Scientist: The target is GspS-beta, a pilot lipoprotein of the Salinivibrio type II secretion system. Its site spans helices, strands and loops, mixing hydrophobic and charged side chains.

Target sequence: MRLVKVLLMTGLGLILSACSSTQHDQAAEAATQRADMIAQLLPMDIEGYSLVRARAQDVIIELTLLEKNAKKAPGQLFSGLERRYCEDNDIRNMLDSGISYTILVRDTRGRQVLKNAIDATGCAS

Starting minibinder, 67 residues: DEEEEEELRRFREAFRAEYRELQRRVEENDDDDDDDDAIGLFFAFLRQFIERYRFFLRLIRRRRRRQ

Predicted structure:
């Protein structure tokens, strides 16, 4: 029954498309909720940096840190953050759902000195 | 509404005070090889806040519906 096989393939394709759209919307909502909760606690000091902003844009959570009395270079701070993010079960579940974090660091003069992403692909390495 | 905002503010202030105290303890234990460094503390605290905040919001919203 060739017609039945064609209908099943078409139906499967539609289901996957709907599932993907729903998953994305859920991820975007989760990203917004997470960023809003983080923002409620700001500012927070981390290793001589100050986390001053948390905002979600679609599925991307942007965290903005300002250098204050930095104990580590921005690249070292990022490596520590990435390790902890990938190892945390709650955050790892968010990354696996399609959420990513963008770490933006500005120096004491306000210049951007780092903008890197933490995502599921990076954690898999 | 104003009462909910005040309750949330007190909740956040209590968490901030707790974080500052825990951060002070980490700085007194100046151990660079420890997995309990300031980044680890930040993540543990943030996760704890998120869970307690979600629970607190459910309680407030339940009380609001009964009013």
């Amino acid at each position: 029954m060739r017609l039945v096989k064609v209908l099943l393939m078409t139906g499967l394709g539609l289901i996957l498309s709907a599932c993907s759209s729903t998953q994305h919307d859920q991820a975007a909502e989760a990203a917004t909720q997470r960023a809003d909760m983080i923002a409620q606690l700001l500012p927070m000091d981390i290793e001589g940096y100050s986390l001053v902003r948390a905002r979600a844009q679609d599925v991307i959570i942007e965290l903005t840190l300002l250098e204050k009395n930095a104990k580590k270079a921005p690249g070292q701070l990022f490596s520590g953050l990435e390790r902890r993010y990938c190892e945390d079960n709650d955050i790892r579940n968010m990354l696996d759902s399609g959420i990513s974090y963008t770490i933006l660091v500005r120096d004491t003069r306000g210049r951007q000195v780092l903008k890197n992403a933490i995502d599921a692909t990076g954690c898999a390495s | 509404d104003e009462e909910e905002e005040e309750e949330l503010r007190r909740f956040r202030e209590a968490f901030r005070a707790e974080y500052r105290e825990l951060q002070r303890r980490v700085e007194e234990n100046d151990d660079d090889d420890d997995d309990d460094d300031a980044i680890g503390l930040f993540f543990a605290f943030l996760r704890q806040f998120i869970e307690r905040y979600r629970f607190f919001l459910r309680l407030i919203r339940r009380r609001r519906r009964r009013q």

Colleague: The complexes are modeled, so every structure and binding outcome is a prediction rather than a measurement. Each mutant is compared with the parent sequence, the best binder so far.

Scientist: Take Arg12Ala and Arg16Leu, in the binder's first helix. Arg12 hydrogen-bonds to target Gln40, and Arg16 to the backbone of target Gln40 and Leu41.

Colleague: The mutant is predicted to bind worse, with no reliable pose. Neither new side chain can form hydrogen bonds, which may explain the loss.

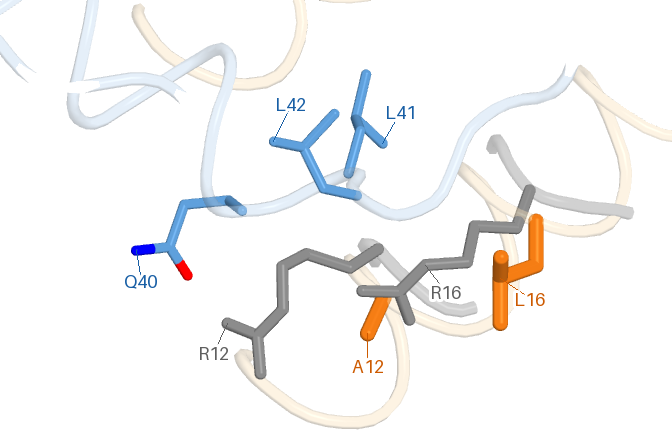
Arg12Ala and Arg16Leu overlaid on the parent pose by target Gln40, Leu41 and Leu42, with old side chains gray, new ones orange and target residues blue. The close-ups each come from a single predicted structure, whose polar contacts are dashed; the text follows the consensus of the predictions, so the two can differ.

Scientist: What about Arg12Gly with Phe42Val? Arg12 contacts target Gln40, while Phe42, in the second helix, rests on target Met44, Ile46 and Leu51.

Colleague: Predicted binding is reduced, and the placement is uncertain. Valine may be too small for that hydrophobic patch, though losing Arg12 could also matter.

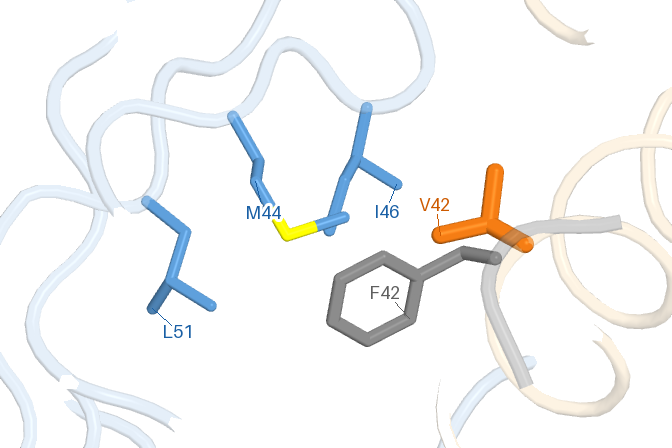
Phe42Val beside target Met44, Ile46 and Leu51.

Scientist: And Arg16Leu with Phe49Met? Both original residues touch target Leu41, and Phe49 also covers target Met37.

Colleague: That pair is predicted to be harmful. No clear pose emerges, but giving up both backbone hydrogen bonds and a flat ring plausibly loosens the hold here.

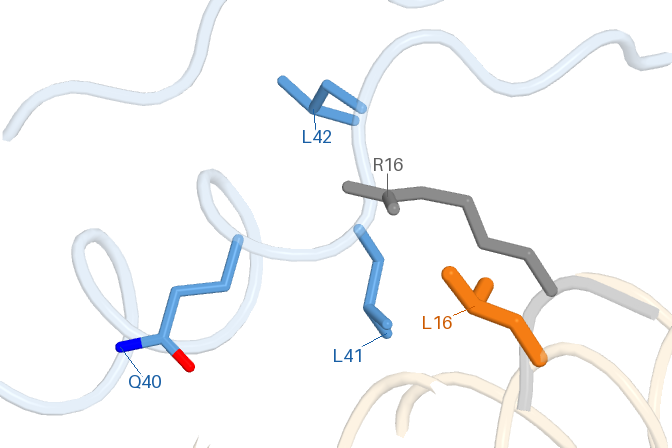
Arg16Leu near target Gln40, Leu41 and Leu42.

Scientist: Suppose Arg16Leu comes with Gln23Ile and Asp36Glu. Arg16 bonds to the target backbone at Gln40 and Leu41, Gln23 does so at Asp45, and the binder's loop residue Asp36 grazes target Arg84.

Colleague: It is predicted to bind worse, without a dependable pose. Hydrocarbon side chains probably leave those polar backbone groups without partners.

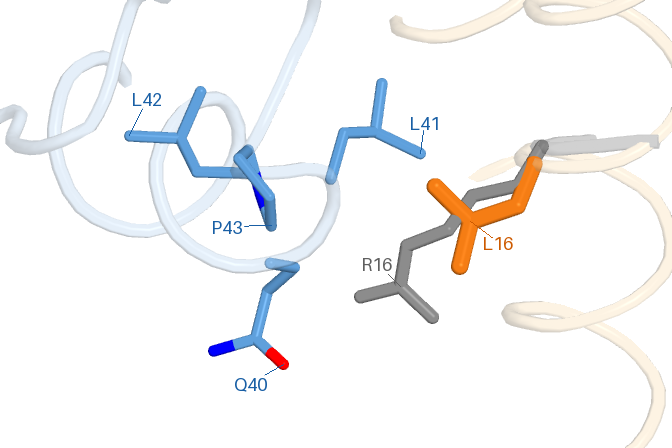
Arg16Leu overlaid on the parent pose, near target Gln40 through Pro43.

Scientist: How about Ile39Leu, Phe43Leu and Arg47Tyr? Ile39 lies against target Glu47, Leu77, Gly80 and Leu81, and Phe43 against target Arg84, Tyr85 and Ile91. Arg47 forms a salt bridge with target Asp88.

Colleague: Predicted binding is reduced, and the new contacts are unresolved. Losing the charge pair or isoleucine's branching could be responsible.

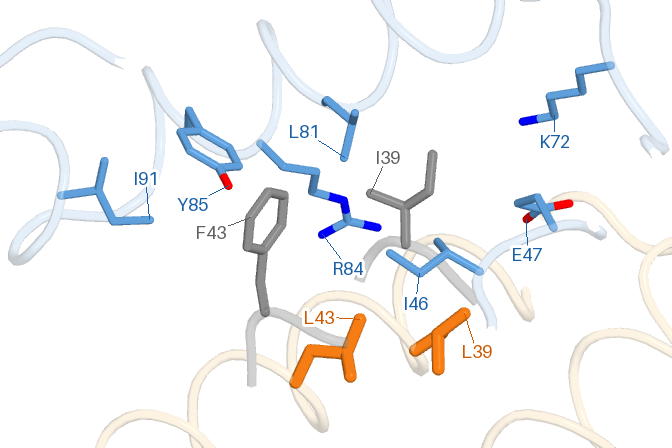
Ile39Leu and Phe43Leu on the parent pose, with target residues including Glu47, Leu81 and Tyr85.

Scientist: Consider Phe15Leu, Phe42Val and Tyr53Arg. Phe15 brushes target Leu41, Phe42 covers the patch around target Ile46, and Tyr53 leans on target Met37.

Colleague: Together they are predicted to be harmful. The pose is uncertain, but removing these rings likely sacrifices hydrophobic coverage.

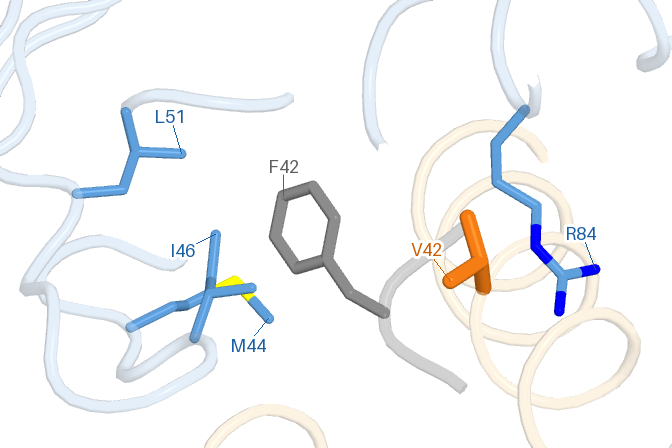
Phe42Val on the parent pose, with target Met44, Ile46, Leu51 and Arg84.

Scientist: What do Ala38Gly and Phe43Leu do? Ala38 touches target Glu47, and Phe43 meets target Arg84, Tyr85 and Ile91.

Colleague: Predicted binding is greatly improved, and this becomes the parent sequence. The Gly38 backbone hydrogen-bonds to target Glu47, while Leu43 keeps the ring's partners. Binder Gln23 gains a hydrogen bond to target Asp45, and binder Arg54 leaves target Met37. Smaller residues may let the helix settle closer, though neither mutation can take sole credit.

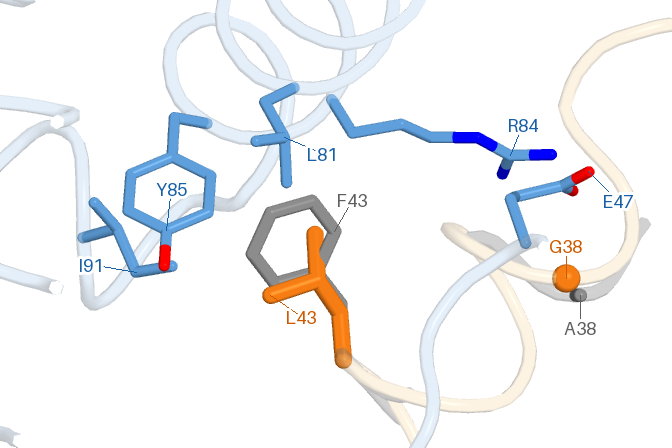
Ala38Gly and Phe43Leu with target Glu47, Leu81, Arg84, Tyr85 and Ile91.

Scientist: Now Gln23Glu, Glu27Ile and Phe49Tyr. Gln23 hydrogen-bonds to target Asp45, Glu27 pairs with target Lys71, and Phe49 contacts target Met37, Gln40 and Leu41.

Colleague: This mutant is predicted to bind better, and all three mutations carry forward. Tyr49 still covers target Met37 and Leu41 and adds a hydrogen bond to target Gln40. That may outweigh the apparent costs: Glu23 presses against the like-charged target Asp45, and Ile27 loses the salt bridge, only skimming target Glu47.

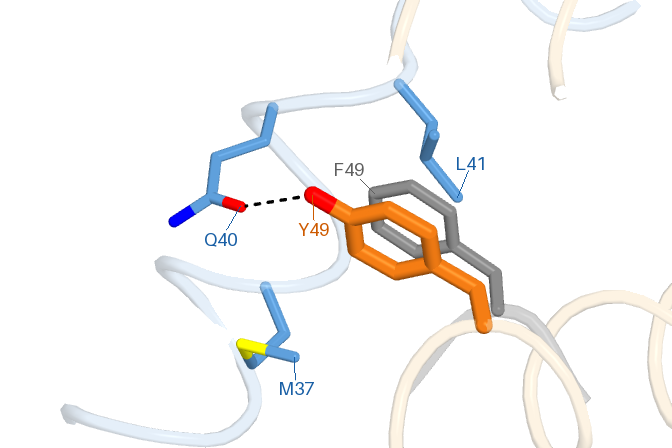
Phe49Tyr beside target Met37, Gln40 and Leu41.

Scientist: What of Arg16Val, Phe42Gln and Tyr49Arg? Arg16 and Tyr49 both lie against target Leu41, and Phe42 against target Met44, Ile46 and Leu51.

Colleague: Predicted binding is sharply reduced, with no trustworthy pose. Polar glutamine and charged arginine seem poor substitutes for rings on hydrophobic surfaces.

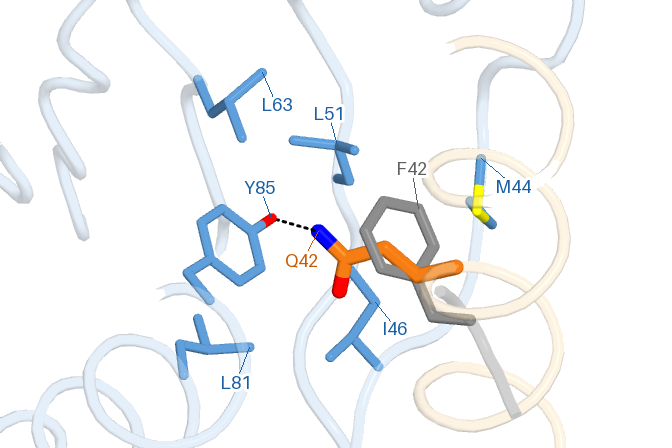
Phe42Gln among target Met44, Ile46, Leu51, Leu63, Leu81 and Tyr85.

Scientist: And Gly38Ala, Gly40Ala and Leu57Met? Gly38 bonds to target Glu47, Gly40 just reaches target Arg84, and Leu57 has no consistent partner.

Colleague: They are predicted to be very harmful, leaving the binder without a clear placement. The added methyl groups may crowd the start of the second helix against the target.

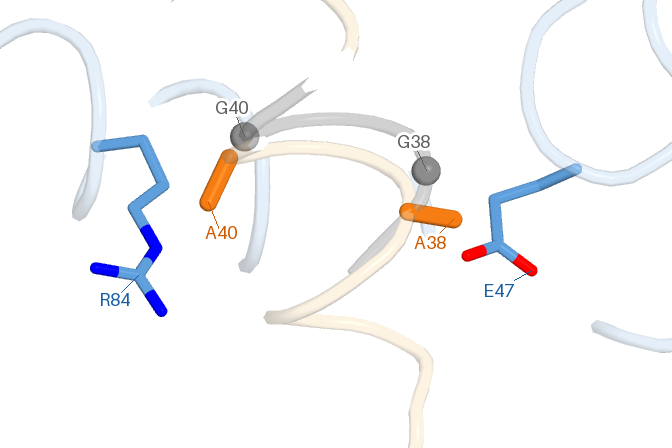
Gly38Ala and Gly40Ala near target Glu47 and Arg84.

Scientist: Take Tyr19His, Ile39Leu and Leu43Phe. Tyr19 touches target Met44 and bonds to the target's Asp45 backbone. Ile39 bonds through its backbone to target Glu47 and nestles around target Leu81, while Leu43 meets target Arg84 and Tyr85.

Colleague: The mutant is predicted to bind far worse, and its contacts are unclear. Histidine may fall short of tyrosine's hydrogen bond, and the other mutations may disturb the helix's fit.

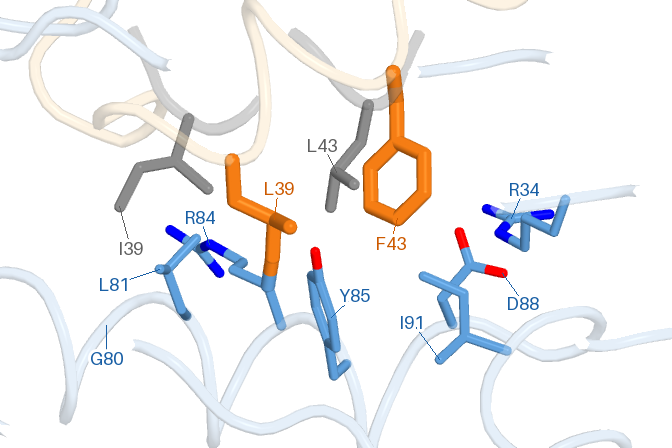
Ile39Leu and Leu43Phe with target residues including Gly80, Leu81, Arg84 and Tyr85.

Scientist: How do Asp36Ser, Leu43Tyr and Arg54His fare? Asp36 forms salt bridges with target Arg83 and Arg84, Leu43 touches target Arg84 and Tyr85, and Arg54 has no stable contact.

Colleague: Predicted binding is greatly reduced. Ser36 only grazes target Glu47 and Lys72, Tyr43 contacts target Tyr85 and Ile91, and His54 stays unengaged. Binder Asp35 also loses its backbone bond to target Lys72. Letting go of target Arg84 at both positions may contribute.

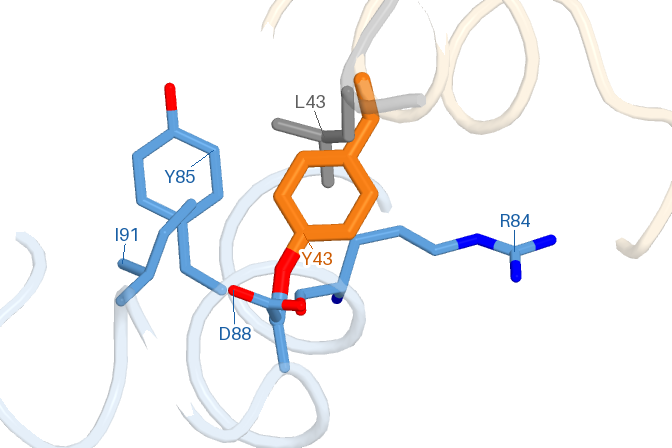
Leu43Tyr beside target Arg84, Tyr85, Asp88 and Ile91.

Scientist: What about Phe15Ser, Asp35Glu and Phe42Trp? Phe15 rests on target Leu41, the Asp35 backbone bonds to target Lys72, and Phe42 covers target Met44, Ile46 and Leu51.

Colleague: The set is predicted to be helpful and becomes the parent sequence. Trp42 keeps those partners and also reaches target Leu81 and Tyr85. Ser15 and Glu35 retain only faint contacts, and binder Asp36 loses a backbone bond to target Arg84. The larger ring may more than compensate by linking the target's strands and helix.

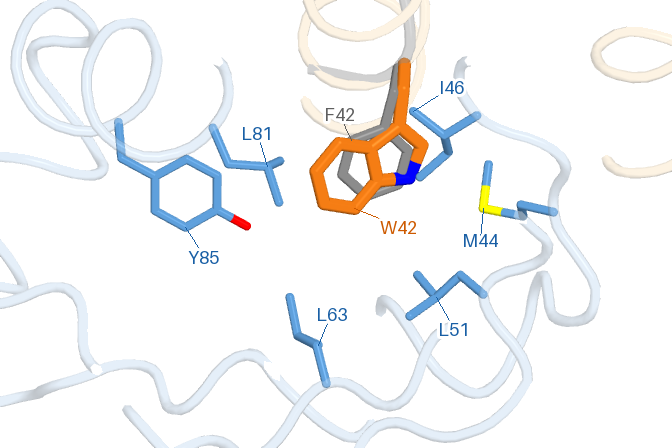
Phe42Trp among target Met44, Ile46, Leu51, Leu63, Leu81 and Tyr85.

Scientist: Then Asp1Ser, Tyr49Phe and Tyr53Leu? Asp1 has no regular partner. Both tyrosines touch target Met37 and Gln40, with Tyr49 hydrogen-bonding to the latter.

Colleague: That mutant is predicted to bind much worse and has no convincing pose. Losing one tyrosine's hydroxyl and the other's ring probably weakens the grip on this target helix.

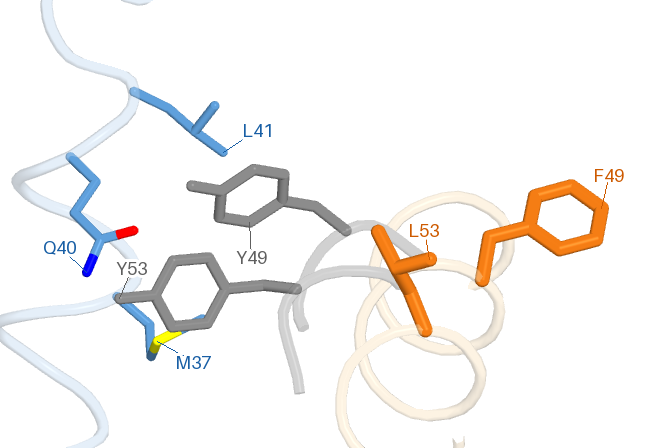
Tyr49Phe and Tyr53Leu on the parent pose, with target Met37, Gln40 and Leu41.

Scientist: Consider Glu23Asp, Asp36Glu and Leu43His. Glu23 lies against target Asp45, Asp36 now skims target Glu47 and Lys72, and Leu43 contacts target Arg84 and Tyr85.

Colleague: Predicted binding is reduced. Asp23 remains near target Asp45, Glu36 forms salt bridges with target Arg83 and Arg84, and His43 adds a hydrogen bond to target Asp88. Binder Ile39 loses target Arg84, and binder Glu51 approaches the like-charged target Asp90. These mixed changes don't clearly explain the result.

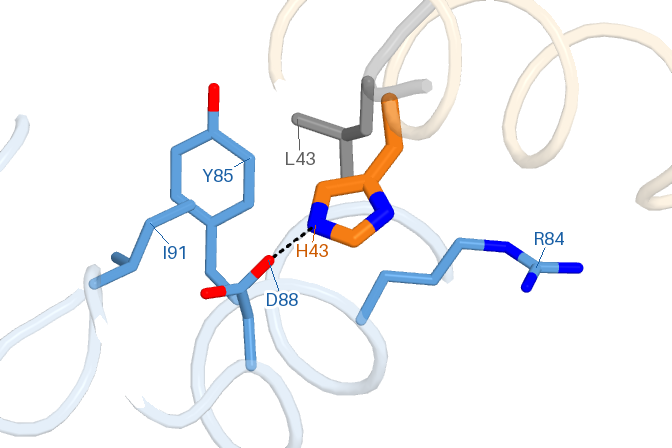
Leu43His beside target Arg84, Tyr85, Asp88 and Ile91.

Scientist: And Ser15Thr, Asp36His and Phe45Ile? Ser15 brushes target Leu41, Asp36 lightly touches target Glu47 and Lys72, and Phe45 rests on target Leu41.

Colleague: They are predicted to be strongly harmful. Without a reliable pose the cause is unclear, although isoleucine may cover target Leu41 less well than a ring.

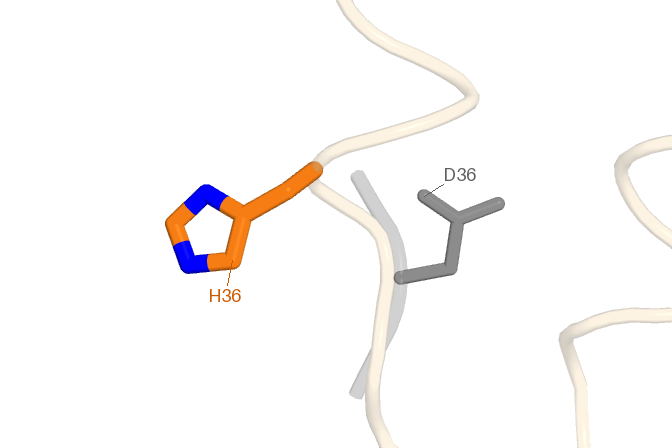
Asp36His on the parent pose, with no target residue close enough to draw.

Scientist: What happens with Arg16Lys and Tyr49Phe? Arg16 bonds to the backbone of target Gln40, Tyr49 bonds to the same residue, and both touch target Leu41.

Colleague: Predicted binding is greatly reduced, and the placement is uncertain. Although charge and ring are preserved, lysine lacks arginine's branched donor group and phenylalanine lacks the hydroxyl, suggesting that those hydrogen bonds matter.

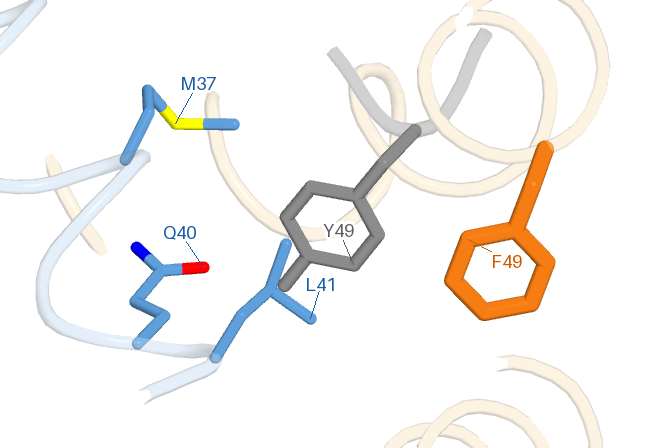
Tyr49Phe on the parent pose, with target Met37, Gln40 and Leu41.

Scientist: Which design comes out best?

Colleague: The one carrying Phe15Ser, Gln23Glu, Glu27Ile, Asp35Glu, Ala38Gly, Phe42Trp, Phe43Leu and Phe49Tyr. It is predicted to bind far better than the start, with a confidently modeled interface.

Final sequence: DEEEEEELRRFREASRAEYRELERRVIENDDDDDEDDGIGLWLAFLRQYIERYRFFLRLIRRRRRRQ

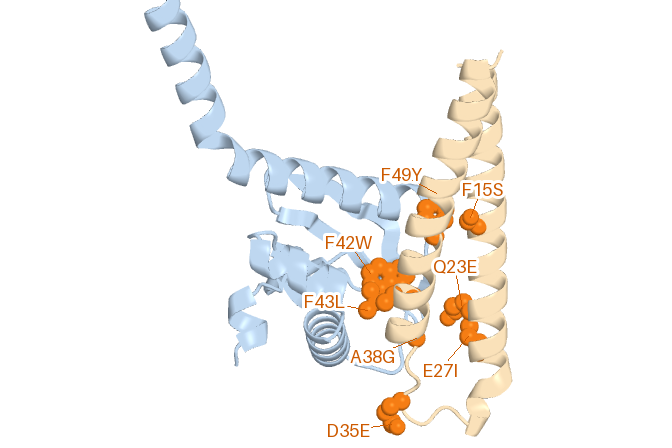
The whole final complex, with the target pale blue, the binder pale orange and side chains that differ from the start as orange spheres.

Scientist: So what does this target want from a binder?

Colleague: The predictions favor a closely fitted hydrophobic face on the second helix. Gly38 offers its backbone to target Glu47, branched Ile39 fits by target Leu77 and Leu81, large Trp42 spans the patch from target Met44 to Tyr85, and modest Leu43 lies against target Arg84. Aromatic Phe45, Tyr49 and Tyr53, with aliphatic Leu46 and Ile50, cover the target helix bearing Met37, Ile38 and Leu41.

Around that face, they favor specific polar partners: Arg16 and Tyr49 for target Gln40, Tyr19 for the backbone of target Asp45, and Arg47 for target Asp88. Because the mutations come in groups, each preference is an inference. Still, the predictions argue against replacing binder Arg16, enlarging the glycines at 38 and 40, shrinking position 42, putting a ring at 43 or removing the hydroxyl at 49.